Researcher: The target is human proteasome assembly chaperone 3, and the binder is a 93-residue minibinder.

Target: MEDTPLVISKQKTEVVCGVPTQVVCTAFSSHILVVVTQFGKMGTLVSLEPSSVASDVSKPVLTTKVLLGQDEPLIHVFAKNLVAFVSQEAGNRAVLLAVAVKDKSMEGLKALREVIRVCQVW

Starting binder: SLVDFFIKVLKNMGLSKEKIKKILRDFIIKYYKLDNIEDEKEFEKTIDDLYVFIKVMYELIAKPRGEKGIKEVAATLARVNRVMFREIIKRNN

Folding the sequences together gives this model.
């Protein structure tokens, strides 16, 4: 009998550009939750939702909304670059992202995507 | 358990922010046995962040799905909670 988890979750800690970073991914039926945290901080909370007019699953459009934290253009671009692949691979499920990372360089972004891949729950 | 605690919190999201924060503080201190909180500003900030995260998860995921959503979110909150308090716990243990 038994498989018990109603909610699948994985987590991993890695050093990203010299900073210890923890990633947690959790799969819900309607959302993938992605948490990227440094020093135990939750940072900015961003909702990424696929466009309602996008019938083109090969090129989904994500609408981002900042739910907590400073709403500035950089966080929208960073959030999309960080987790758009999650939404695409998870059948266009929405993503809820909590991200507390100061280094938003391309090197940091690529490294973070790899850790998110290790925590794949979709 | 931590999951049972978050189930109760999610069922009582009608309480004020300050009442919920007090419930969170009291439980977290007792659950992790935090006898000596070294940085009280850090602890309070972490409680604030936890409250906001709970409220967002409640509105977006738990509330629309009733009892099933509450249970799923509570399990997630238990995991996130351990991440959020990891350094505070280490310094106290």

Where do they meet?

Modeller: On a largely hydrophobic face of target strands and adjoining loops. Binder helix 3 covers target L33, M42, L45 and L68, while helix 4 lies over target V7, Q22 and F28. All structures and binding outcomes here are computed, not measured, and may be mistaken.

Researcher: The starting binder is our template, the best design so far. What does V to L at position 56 do?

Modeller: Predicted affinity falls. In helix 3, V56 nestles against target L45, L67 and L96. With leucine, the binder cannot be placed reliably, perhaps because the larger side chain crowds that patch.

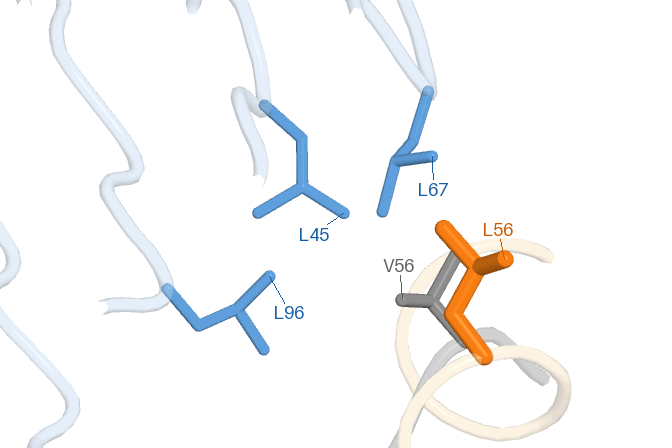
V to L at position 56, with the old side chain gray, the new one orange, and target L45, L67 and L96 blue. In every panel, a dashed line is a polar contact in that particular model; a bond that most other predictions lack is treated as absent in the text.

Researcher: What about K to E at 19, F to L at 53 and R to Q at 65?

Modeller: Predicted binding is about the same, so the template stays. In helix 3, L53 keeps target M42 but loses L33 and L45. Loop residue Q65 hydrogen-bonds to target S29, which arginine only grazed, possibly compensating. Position 19 has no lasting target contact.

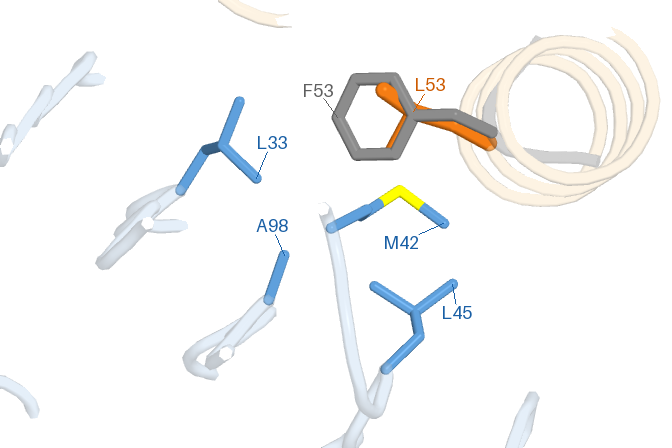
F to L at position 53, beside target L33, M42 and L45.

Researcher: And M to L at 57, R to Q at 65, E to D at 72 and M to I at 84?

Modeller: This design far outperforms the template in silico and replaces it. In helix 4, I84 reaches target T37 and G40 as well as M42, and D72 keeps target V7 and F28. Q65 again bonds to target S29, while L57 loses target F28 and only brushes L33 and L96. This round alone cannot divide the credit.

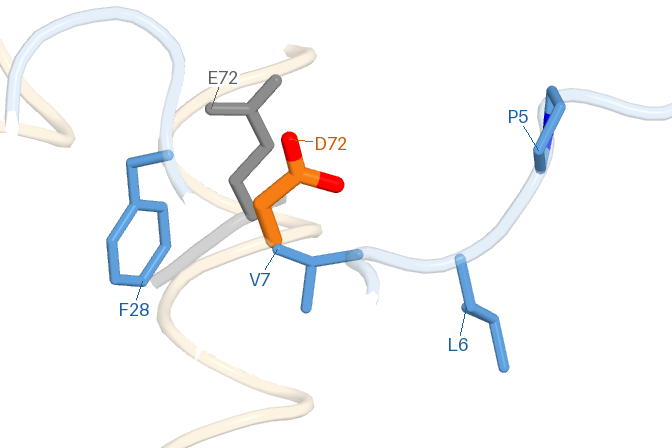
E to D at position 72, beside target V7 and F28.

Researcher: How about F to T at 53, D to V at 72 and E to L at 87?

Modeller: Predicted affinity holds level, and the edits are not kept. Of the ring's target partners, T53 retains only M42. V72 meets target V7 and F28 as aspartate did, and position 87 trades target F39 for T37 and G40.

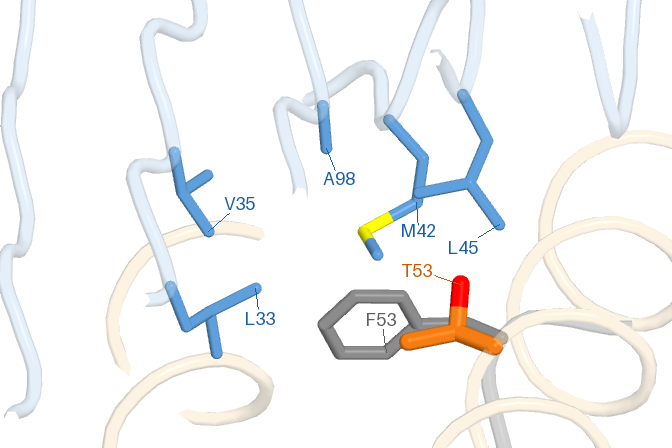
F to T at position 53, beside target L33, M42 and L45.

Researcher: What comes of I to S at 61, D to L at 72, V to Q at 83 and E to N at 87?

Modeller: The design is predicted to bind far worse, with no dependable placement. In the template, I61 rests against target F28 and H31, and V83 against target Q22. Small, polar serine may forfeit hydrophobic contact, but any of these edits could contribute.

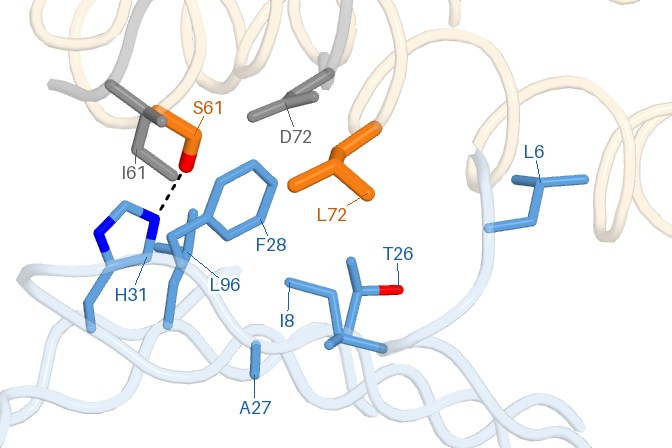
D to L at position 72 and I to S at position 61, with target T26, F28 and H31.

Researcher: And I to G at 84 alone?

Modeller: That is predicted to diminish binding. Isoleucine sits against target T37, G40 and M42, whereas glycine merely skims that region, and binder D49 also loses target M42. The loop seems to need a side chain to lean on, and glycine may loosen the helix too.

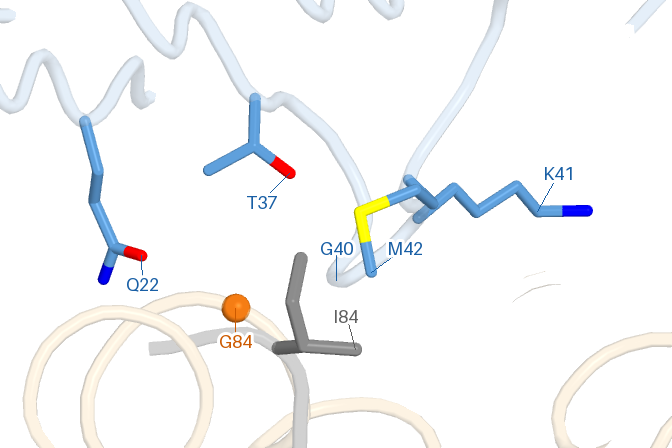
I to G at position 84, beside target T37, G40 and M42.

Researcher: What does V to L at 56 do on the current template?

Modeller: It underperforms in silico. Leucine keeps target L45 and L67 but loses L96, and binder E42 loses its salt bridge to target K41, although binder K71 gains one to target D3. Compact valine apparently fits better in both backgrounds.

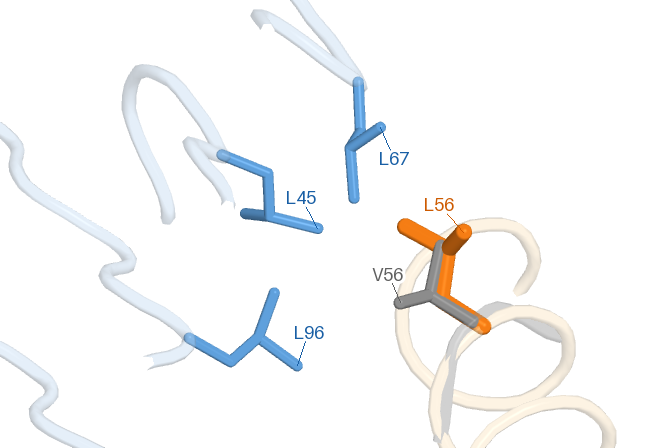
V to L at position 56, beside target L45, L67 and L96.

Researcher: And D to N at 72?

Modeller: Predicted binding is essentially unchanged, so aspartate stays. Asparagine keeps target V7 and F28 and adds a hydrogen bond to the backbone of target L6. The negative charge therefore looks dispensable.

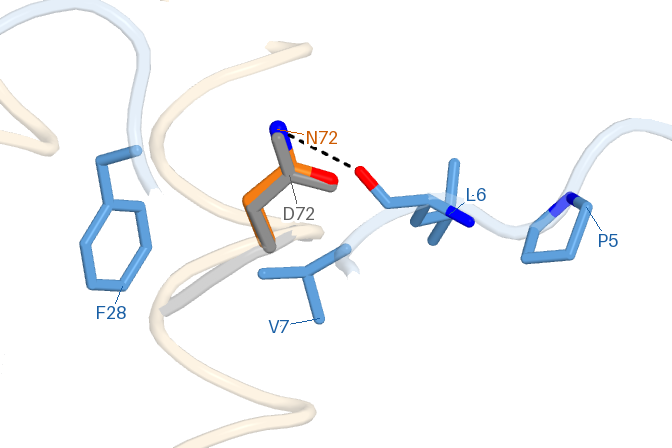
D to N at position 72, beside target L6, V7 and F28.

Researcher: The next round has T to H at 76, R to I at 79, V to H at 83 and I to L at 84. How does it fare?

Modeller: Predicted affinity falls sharply, and no trustworthy complex emerges. In the template, T76 touches target T26 and F28, and R79 hydrogen-bonds to target S9 and Q11. Isoleucine's side chain cannot make those bonds, and the histidines may crowd helix 4 against the strands, though no single cause is isolated.

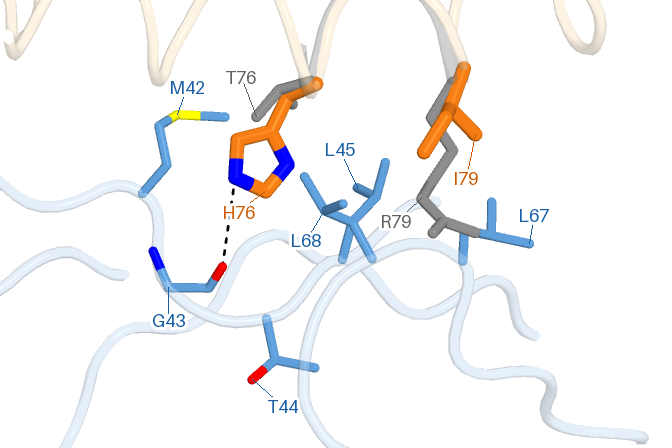
T to H at position 76 and R to I at position 79, with the old binder overlaid on the new pose near target M42, L45 and L68.

Researcher: What about D to E at 72?

Modeller: It is predicted to bind worse. Glutamate still touches target V7 and F28, but binder V73 loses target F28. Since the charge is the same, the extra length probably matters, suggesting that aspartate contributed to the earlier gain.

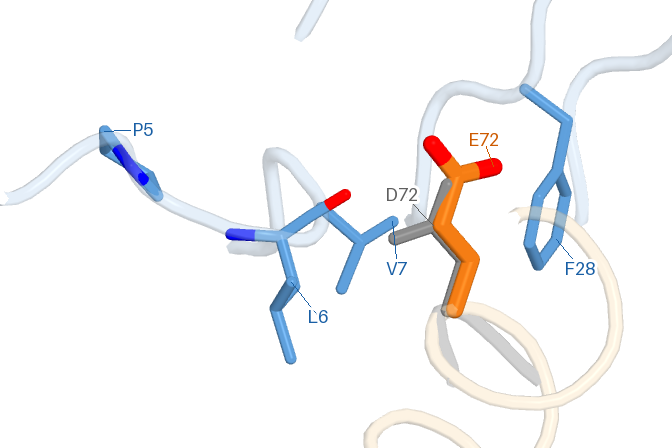
D to E at position 72, beside target V7 and F28.

Researcher: And F to W at 53, I to W at 61, R to Y at 79 and V to N at 83?

Modeller: The design underperforms heavily in silico, and its position on the target is uncertain. Tryptophans may be too bulky where F53 meets target L33, M42 and L45 and where I61 meets target F28 and H31. Losing arginine's hydrogen bonds could also hurt.

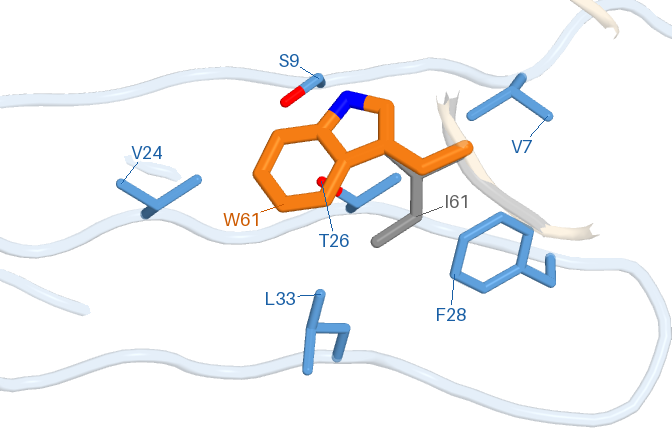
I to W at position 61, with the old binder overlaid on the new pose near target T26, F28 and L33.

Researcher: How do T to S at 46, L to K at 60 and R to L at 86 fare?

Modeller: Together they are predicted to boost binding, and all enter the template. In helix 3, L60 only grazed target S30 and H31. K60 forms a salt bridge with target E49 and lies against L96, which suits a charged tip on a hydrocarbon stem. Binder V80 also gains target V35. Position 46 makes no lasting contact and 86 only faint ones, so lysine is the likeliest contributor, though untested alone.

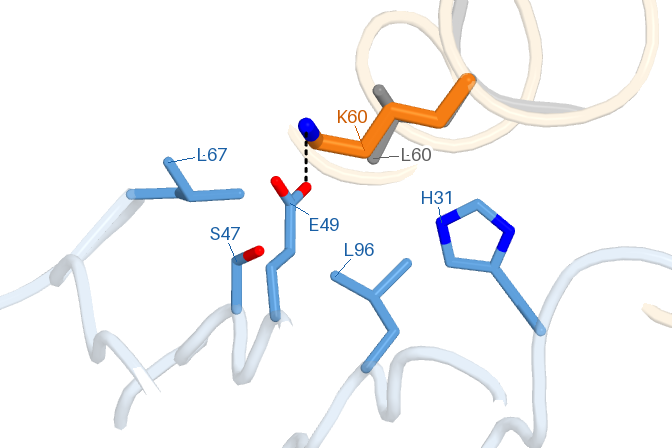
L to K at position 60, beside target H31, E49 and L96.

Researcher: And I to V at 54?

Modeller: Predicted affinity rises, making this the template. Neither side chain at this helix 3 position steadily touches the target. Elsewhere, binder I84 regains target G40, and binder R91 hydrogen-bonds to the backbone of target F39. The helices may settle differently, but direct contacts don't explain the gain.

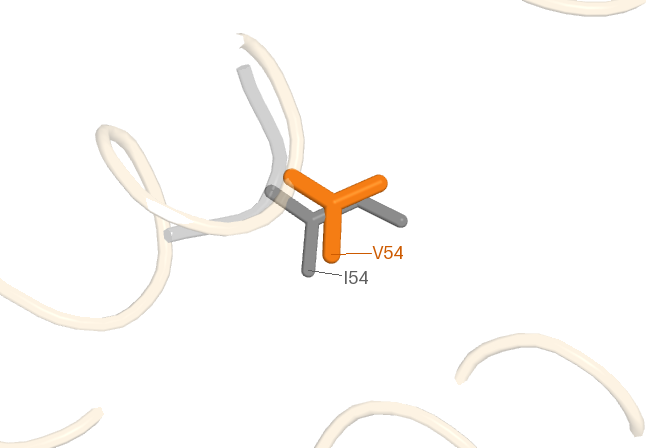
I to V at position 54, with no target residue near enough to draw.

Researcher: What about S to A at 46, F to L at 53, L to K at 86 and K to E at 90?

Modeller: The design roughly matches the template in silico and is not kept. L53 holds target M42 and L45 but loses L33. Binder E87 exchanges target F39 and G40 for a salt bridge with K41. The other edited positions make little or no contact.

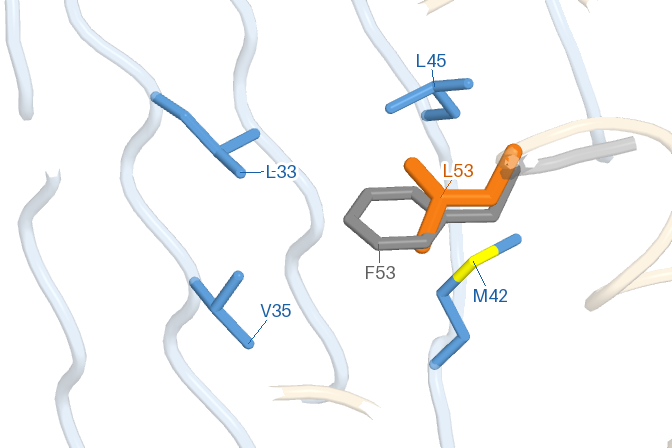
F to L at position 53, beside target L33, V35, M42 and L45.

Researcher: And F to Y at 53, I to W at 84 and R to F at 91?

Modeller: These are predicted to diminish binding. Y53 adds a hydrogen bond to the backbone of target M42, but W84 leaves target T37 and G40 for V35 and M42, and F91 loses arginine's hold on target F39. Losses along that loop may outweigh the new bond.

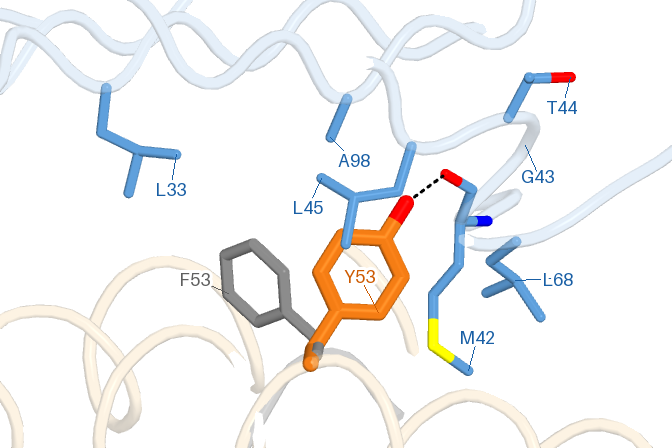
F to Y at position 53, beside target M42, L45, L68 and A98.

Researcher: Which design is best overall?

Modeller: The template carrying V54, L57, K60, Q65, D72, I84, S46 and L86. It is predicted to bind far better than the start, with a confidently modelled interface.

Its sequence: SLVDFFIKVLKNMGLSKEKIKKILRDFIIKYYKLDNIEDEKEFEKSIDDLYVFVKVLYEKIAKPQGEKGIKDVAATLARVNRVIFLEIIKRNN

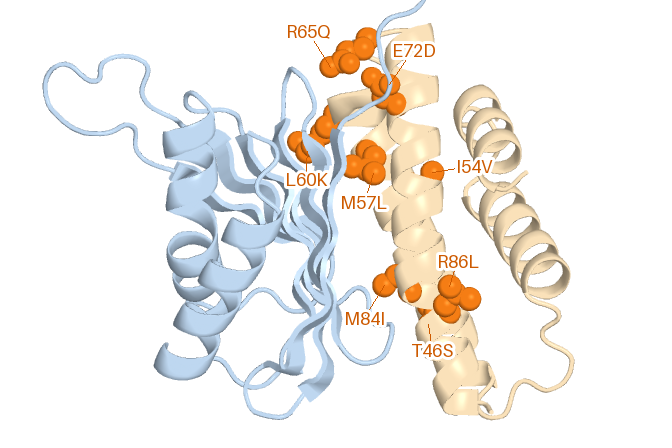
The final complex, with the target pale blue, the binder pale orange and side chains that differ from the start as orange spheres.

Researcher: So what does this target want from a binder?

Modeller: The predictions favor a hydrophobic helix 3 face, with valine at 56 against target L45, L67 and L96, and I61 against target F28 and H31. F53 covers target L33, M42 and L45, though smaller residues are tolerated there in combination. On helix 4, they favor a short side chain at 72, charged or not, and isoleucine at 84 beside target T37 and G40.

Around that core, the favored design makes polar links from K60 to target E49, Q65 to target S29, R79 to target S9 and Q11, and R91 to the backbone of target F39. The predictions argue against leucine at 56, glutamate at 72 and glycine at 84. Combinations that replace I61, R79 or V83, or put tryptophan in the interface, also fare poorly, though the individual causes remain unresolved.